# Side-chain swaps in a minibinder against phosphatase NudJ

Target, phosphatase NudJ from Gammaproteobacteria: MNQEASSPYTPHCTVATVVERQQRYLLVLEERNGRLLYNQPAGHLEAGESLIEAAARETLEETAWNVQIRAYLGVSLYRAPANGVTYVRHSFSGRAMGFEPERALDSGIVEAVWLDITEIEALRDHLASPLVYQDILRYRQDKLYPLEMADTYIAP

Starting binder: MRRKRLRVRIYKFDGGLFVVIQDIEDGMSHFYFIKGELTEEAVDRLIEYHPRLKRFRDEMLEVMRTGKPVVFEIEVEED

Backbone model:
């Protein structure tokens, strides 16, 4: 009998972005498995891109906003209760640079909206994870780090 | 007088009602909602706090009663 080891445990590498403009925060209303939840623009790192590129790409795809990624908010290890998946989640802040009103949003995105902190607090029970609110608090507390902390090393 | 294009989306969500009004050109949006029991009286209270919603009262009630979301565009004059 050949006892080849299974593949190493591979958590999901994801990115998320806090985009603030005029004291409002860019969120997406997502539909997954019949549930509606508010999330940050977020998604998986894809092959061949940096974390910063992934953050900007996911924001554009999910909200139709072009963003410039400005700062690193940190990394969190999050085990989602609903599916048991562990996420290594890199959070960023970004600046809104332009809106593409005719862009179709990704499948599963119901709406992209700008909410102030009071509205977000009222919707706490409908956020996709506690990290959505936590990242906004980090941003509001000026817990911002240089982008070089999310460095991408590419050999020549 | 300048005119702006708005996209209005109204949804029933988790027993409540959500209204999103987006300025199509600048991409910013305003979000209004009823949390808790969704009744005609709750719709009227929301309108009392946010008079701009008065013109959408019929649509809000239709979504409340049918559960079917609506999306439409309008032009309004800037204040």
């Amino acid at each position: 009998m050949n006892q080849e080891a299974s593949s190493p445990y591979t958590p999901h590498c994801t990115v998320a972005t806090v985009v603030e403009r005029q004291q409002r925060y860019l969120l997406v209303l997502e539909e997954r498995n019949g549930r509606l939840l508010y999330n940050q623009p977020a998604g998986h790192l894809e092959a061949g891109e940096s974390l910063i590129e992934a953050a900007a790409r996911e924001t554009l795809e999910e909200t139709a906003w072009n963003v410039q990624i400005r700062a690193y908010l940190g990394v969190s290890l999050y085990r989602a209760p609903a599916n048991g998946v562990t996420y290594v989640r890199h959070s960023f802040s970004g600046r809104a640079m332009g809106f593409e009103p005719e862009r179709a949003l990704d499948s599963g995105i119901v709406e992209a909206v700008w909410l102030d902190i009071t509205e977000i607090e009222a919707l706490r029970d409908h956020l996709a994870s506690p990290l959505v609110y936590q990242d906004i608090l980090r941003y509001r507390q000026d817990k911002l780090y240089p982008l070089e902390m999310a460095d991408t090393y590419i050999a020549p | 007088m300048r005119r702006k294009r708005l996209r209005v989306r109204i949804y029933k969500f988790d027993g409540g009602l959500f209204v999103v009004i987006q300025d199509i050109e600048d991409g910013m949006s305003h979000f209004y909602f009823i949390k808790g029991e969704l009744t005609e009286e709750a719709v009227d209270r929301l309108i009392e706090y946010h008079p701009r919603l008065k013109r959408f009262r019929d649509e809000m009630l239709e979504v409340m009663r049918t559960g079917k979301p609506v999306v439409f565009e309008i032009e309004v004059e800037e204040d």

All structures and binding effects below were computed, not measured.

## The binder strands facing target E111 and W114

Introducing S29→L into the starting binder, the initial baseline, lowered predicted binding. S29, on the binder's third strand, had hydrogen-bonded to the backbone of target W114. A leucine side chain cannot make that bond, which may explain why the variant could not be placed reliably on the target.

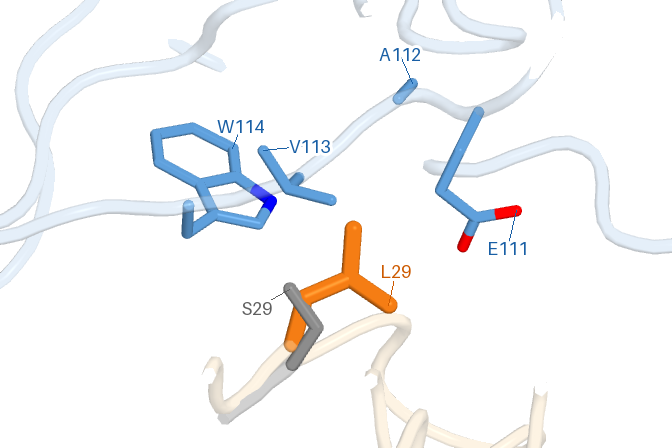
S29→L overlaid on the baseline pose near target V113 and W114, with the old side chain gray, the new one orange and target residues blue. These views use one predicted model apiece and draw its polar contacts as dashes; the description keeps to bonds found in a majority of the models.

For the R9→E variant, predicted binding deteriorated. R9, on the first strand, had formed a salt bridge with target E111. No dependable complex emerged, plausibly because glutamate replaced that attraction with repulsion between two acids.

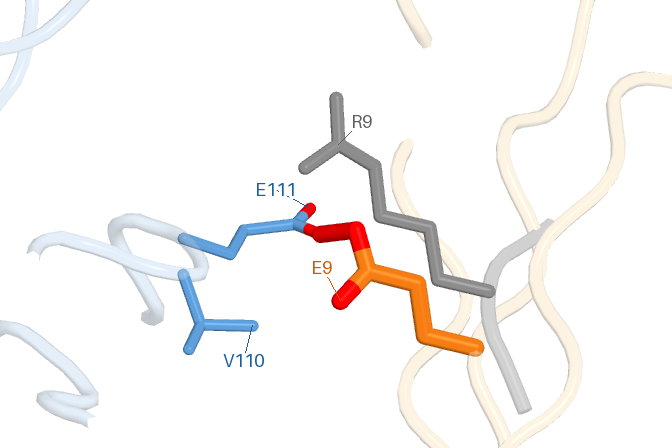
R9→E beside target V110 and E111.

With M28→F, the binder was predicted to bind less readily. M28, on the third strand, had rested against target R21, W65 and W114. The variant's position was uncertain, but a rigid ring may fit this surface less well than flexible methionine.

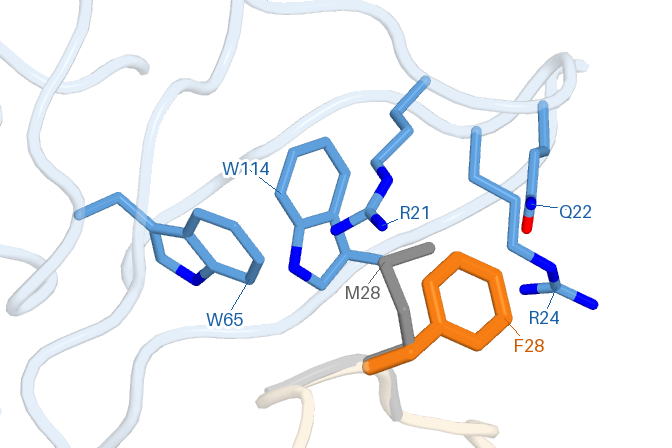
M28→F overlaid on the baseline pose near target R21, W65 and W114.

The computed verdict on V20→K with G27→P was detrimental. V20, on the second strand, had touched target E111 and V113, while G27 made a backbone hydrogen bond to target W114. Lysine adds length and charge, and proline restricts the backbone and lacks an amide hydrogen, so either could explain the absence of a well-defined complex.

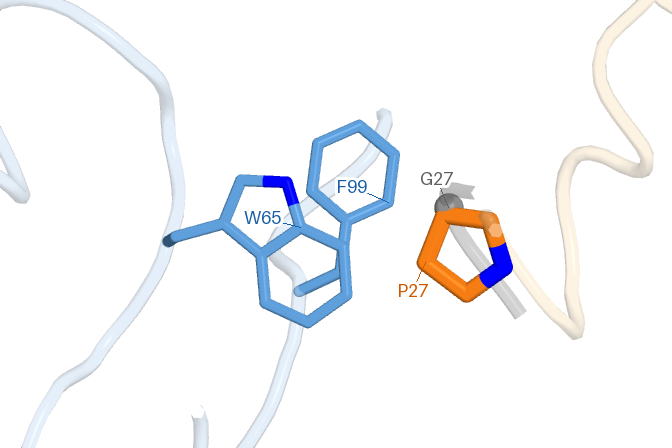
G27→P with target W65 and F99.

Together, I24→V and M28→R seemed to diminish modelled affinity. I24, in a binder loop, had only grazed target F99 and P101, whereas M28 had lain against target R21, which could repel an arginine. The binding mode was unresolved and the two effects were not separated. The starting design remained the baseline.

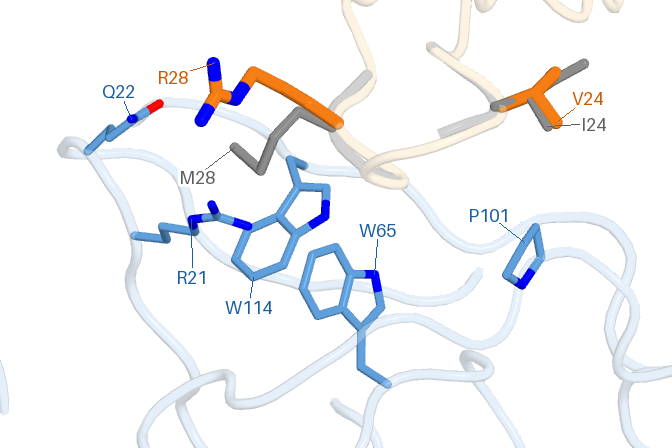
I24→V and M28→R overlaid on the baseline pose near target R21, P101 and W114.

## The surface around target L123 and the neighbouring strands

G16→L, compared with the baseline, was predicted to enhance affinity. Glycine at this second-strand position had made no lasting contact, whereas leucine reached target L123 and H126, probably covering more nonpolar surface. Binder H30 also gained contact with target R24. The swap was carried forward.

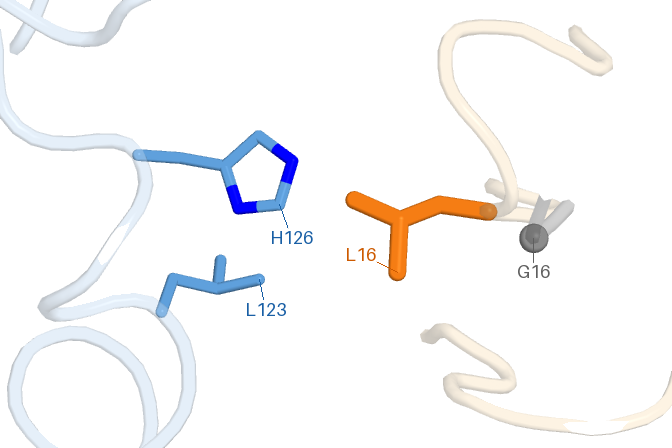
G16→L beside target L123 and H126.

Introducing F31→R sharply lowered predicted binding and left no reliable pose. The third-strand phenylalanine had sat against target Y38, V113, L115 and L123. This largely hydrophobic patch presumably offered little to compensate for stripping water from a charged arginine.

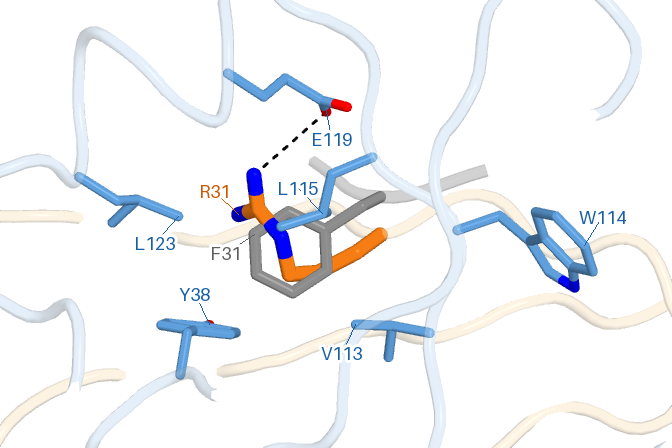
F31→R among target Y38, V113, L115 and L123.

For the R9→Q variant, modelled binding deteriorated greatly, and the binder's placement became uncertain. Glutamine can donate hydrogen bonds but cannot reproduce the salt bridge to target E111. Removing the positive charge thus appeared costly even without introducing repulsion.

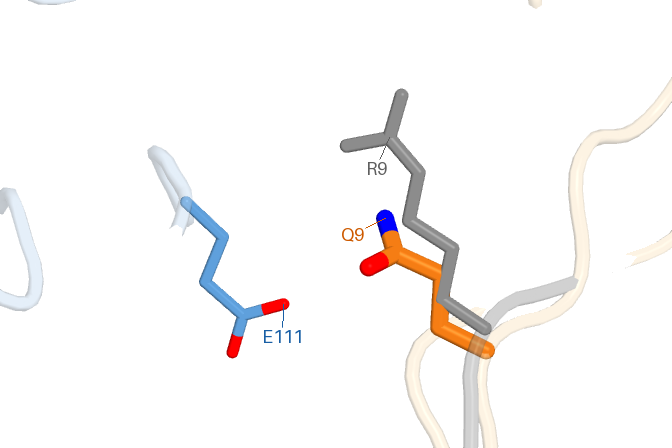
R9→Q beside target E111.

Carrying Y11→K and G27→L, the binder was expected to bind far less readily. Y11, on the first strand, had touched target V110 and hydrogen-bonded to target E111, and G27 had bonded through its backbone to target W114. Loss of the tyrosine or crowding at position 27 could have been responsible, but there was no trustworthy complex to inspect.

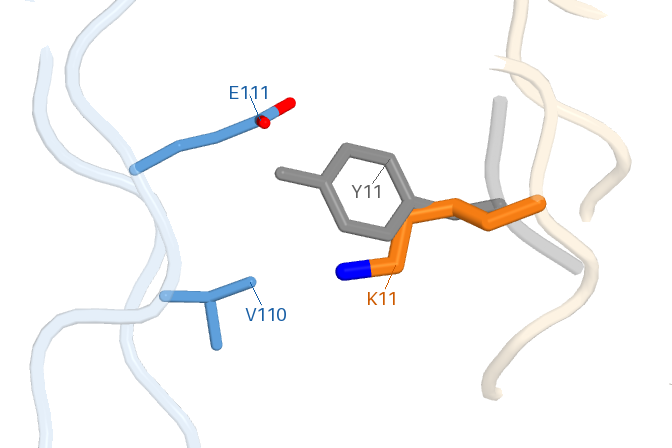
Y11→K beside target V110 and E111.

The prediction for F18→D with M28→R was strongly detrimental, with no settled binding mode. Aspartate removed a second-strand ring that had touched target L36, and arginine put positive charge where methionine had met target R21, Q22, R24 and W114. Either change could have contributed.

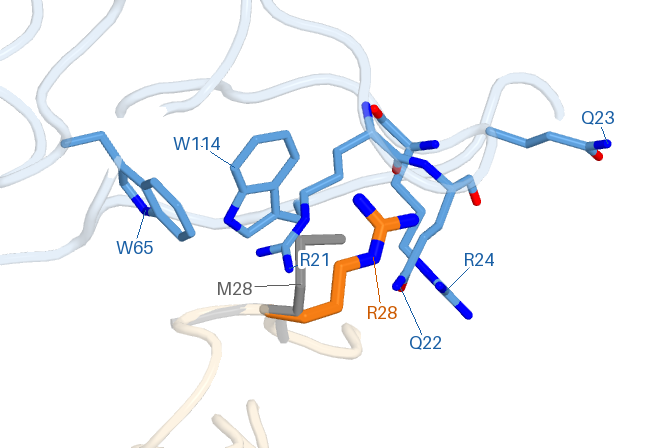
M28→R overlaid on the baseline pose near target R21, R24 and W114.

## The helix end at target A122 and D125

K35→M seemed to diminish predicted affinity. K35, on the third strand, had hydrogen-bonded to the backbone of target A122 and formed a salt bridge with target D125. Methionine, long but uncharged, made neither interaction and only brushed target A122, L123 and H126.

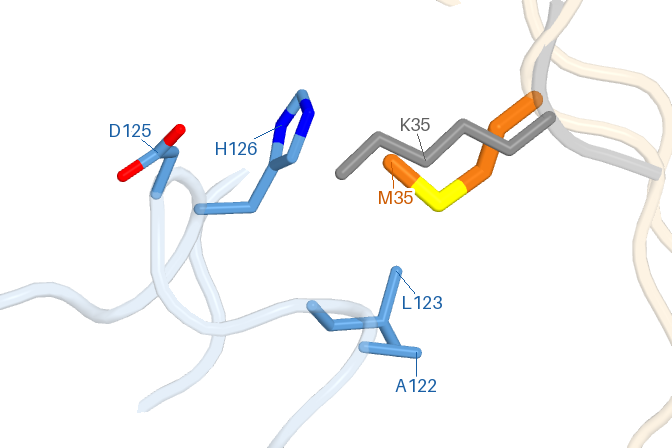
K35→M near target A122, L123, D125 and H126.

K35→E, compared with the baseline, was predicted to reduce affinity greatly. Glutamate held no stable contact, and binder M28 and H30 lost contact with target Q22 and R24, respectively. Repulsion from target D125 may explain why reversing the charge cost more than removing it.

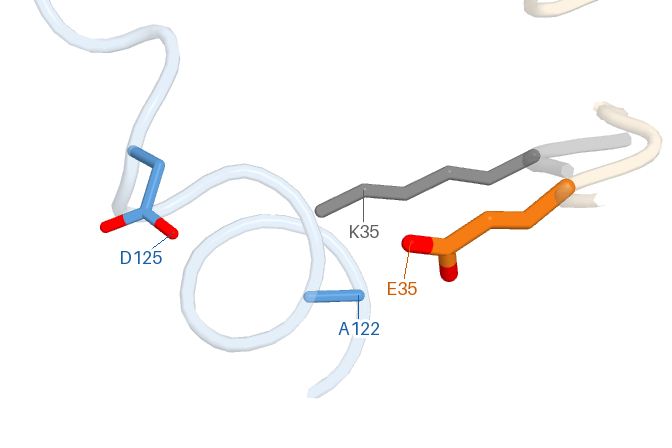
K35→E near target A122 and D125.

## The target strand from V110 to V113

Introducing V20→K alone markedly lowered predicted binding, and no credible pose was found. Valine had lain against target E111 and V113. Although lysine might in principle pair with that glutamate, the site appeared to suit a compact, nonpolar side chain.

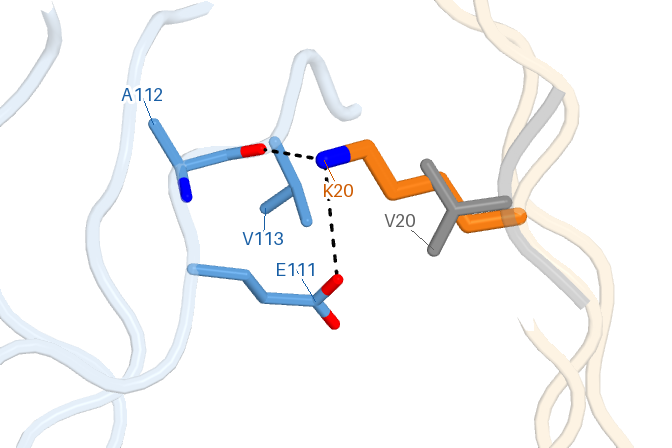
V20→K beside target E111, A112 and V113.

For the R9→Y variant, computed binding deteriorated steeply, leaving the complex ill-defined. Tyrosine offered bulk and a hydroxyl but, like glutamine, no charge to replace the salt bridge with target E111. The baseline still carried only G16→L.

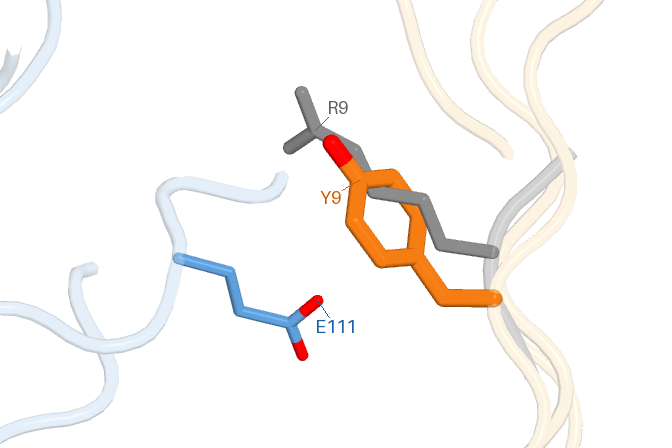
R9→Y beside target E111.

With R9→S and Y11→R, the binder was predicted to bind far more readily. The salt bridge to target E111 moved to R11, which still touched target V110, while S9 hydrogen-bonded to E111 as Y11 had done. Binder F13 gained contact with target Y38, although binder D26, M28 and H30 lost contacts with target R21, Q22 and R24, respectively. Unlike the earlier swaps at position 9, this pair supplied a replacement positive charge, perhaps in a better geometry. Neither swap was tested alone, and both entered the baseline.

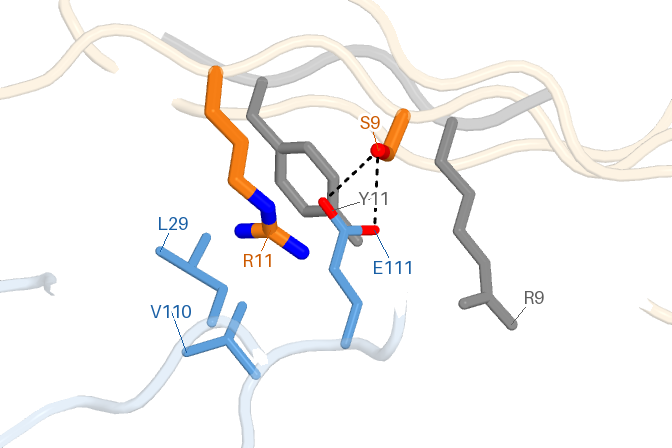
R9→S and Y11→R near target L29, V110 and E111.

## The patch around target R21 and W114

The computed verdict on M28→R alone was strongly detrimental. Methionine had fitted against target R21, R24, W65 and W114, whereas arginine brought its charge close to that of R21, suggesting repulsion. Binder F13 and L16 also lost contact with target Y38 and L123, and new contacts by binder V20 and F33 evidently did not compensate.

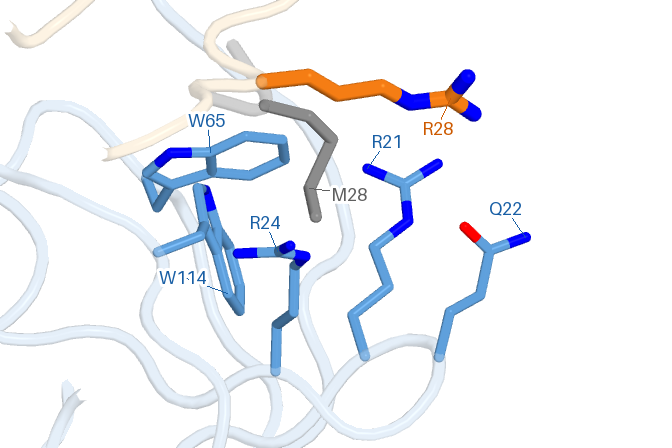
M28→R among target R21, R24, W65 and W114.

## The sheet facing target L29, F99 and E111

F18→Y seemed to enhance modelled affinity. The ring stayed against target L29, and tyrosine added packing and a hydrogen bond with target E111, the likely source of the gain. Binder Q22 and F33 picked up contacts with target F99 and E119. The improvement came even though binder R11 lost its salt bridge and its contact with target V110, and binder D14 lost a hydrogen bond to target H126. The swap was retained.

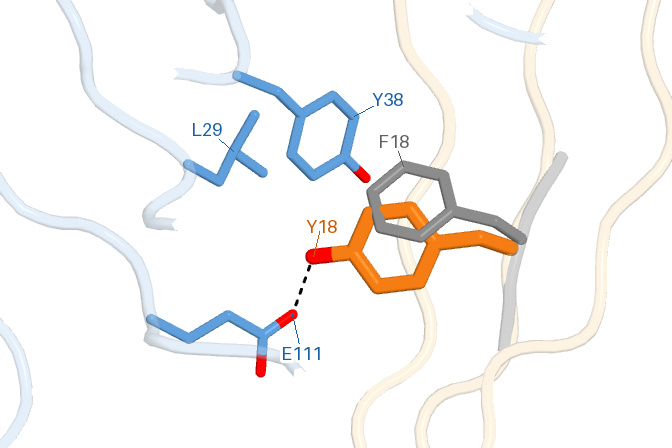
F18→Y near target L29, Y38 and E111.

F13→R with Q22→W, compared with the baseline, was predicted to reduce affinity greatly. F13, on the first strand, had covered target L29, L36 and Y38. Arginine kept only L36 of these and formed a salt bridge with target E31. On the second strand, W22 kept the contact with target F99 and added target A112, while binder Y18 lost its hold on target E111. The new contacts apparently did not repay those lost, though neither swap could be blamed individually.

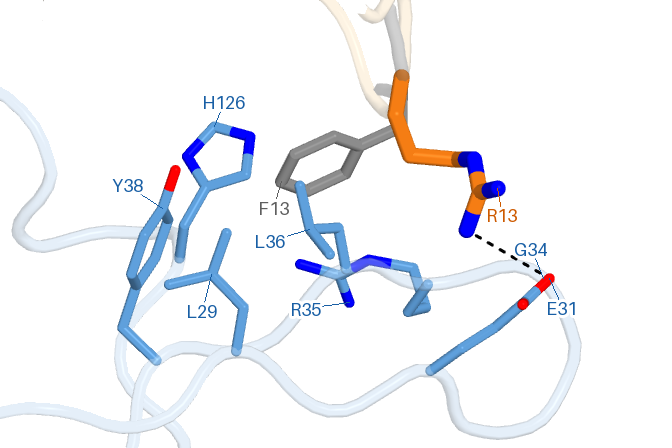
F13→R near target L29, E31, L36 and Y38.

Introducing V20→T and Q22→F lowered predicted binding. Position 20 exchanged nonpolar contact with target V113 for a hydrogen bond to target E111, and F22 touched target F99 as glutamine had. Binder G27 gained a backbone bond to target W65, while M28 lost contact with target R24. These mixed changes did not clearly explain the decline, and the pair was not kept.

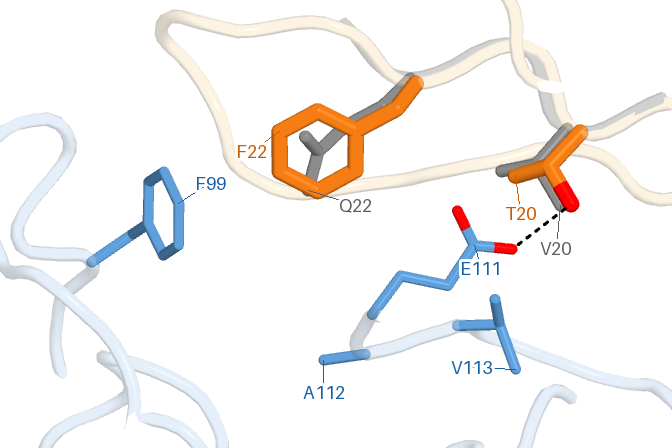
V20→T and Q22→F near target F99, E111 and V113.

## The complete interface

The best design carried R9→S, Y11→R, G16→L and F18→Y. It was predicted to bind far better than the start, with a confidently modelled interface.

Final binder: MRRKRLRVSIRKFDGLLYVVIQDIEDGMSHFYFIKGELTEEAVDRLIEYHPRLKRFRDEMLEVMRTGKPVVFEIEVEED

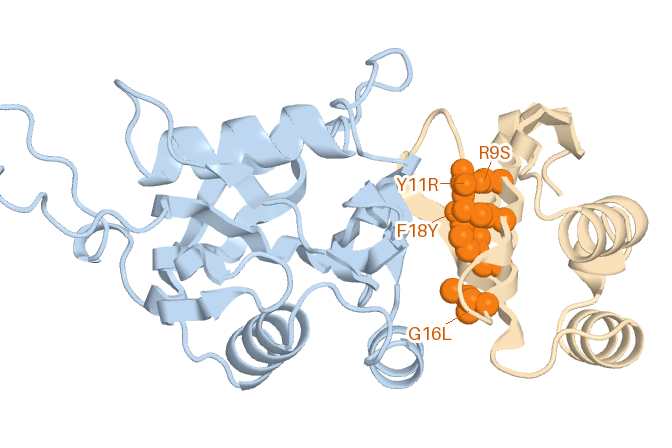
The final complex, with the target pale blue, the binder pale orange and side chains that differ from the start as orange spheres.

The predictions favored hydrogen-bond donors and a positive charge around target E111, supplied in the final model by binder S9, Y18 and R7. Giving up R9 was favorable only in the serine variant that also placed arginine at position 11. Binder K35 suited target A122 and D125, while G27 and S29 made hydrogen bonds to target W114.

Nonpolar packing carried much of the rest. The favored binder had aromatic F13 and F31 by target Y38, F33 against the target helix, leucine at 16 against target L123, compact valine at 20 against target V113, and flexible methionine at 28 among the target's arginines and tryptophans. The predictions argued against positive charge at binder positions 20, 28 and 31, acids at 9 and 35, phenylalanine at 28, and trading the polar groups at 29 or 35 for hydrophobic ones.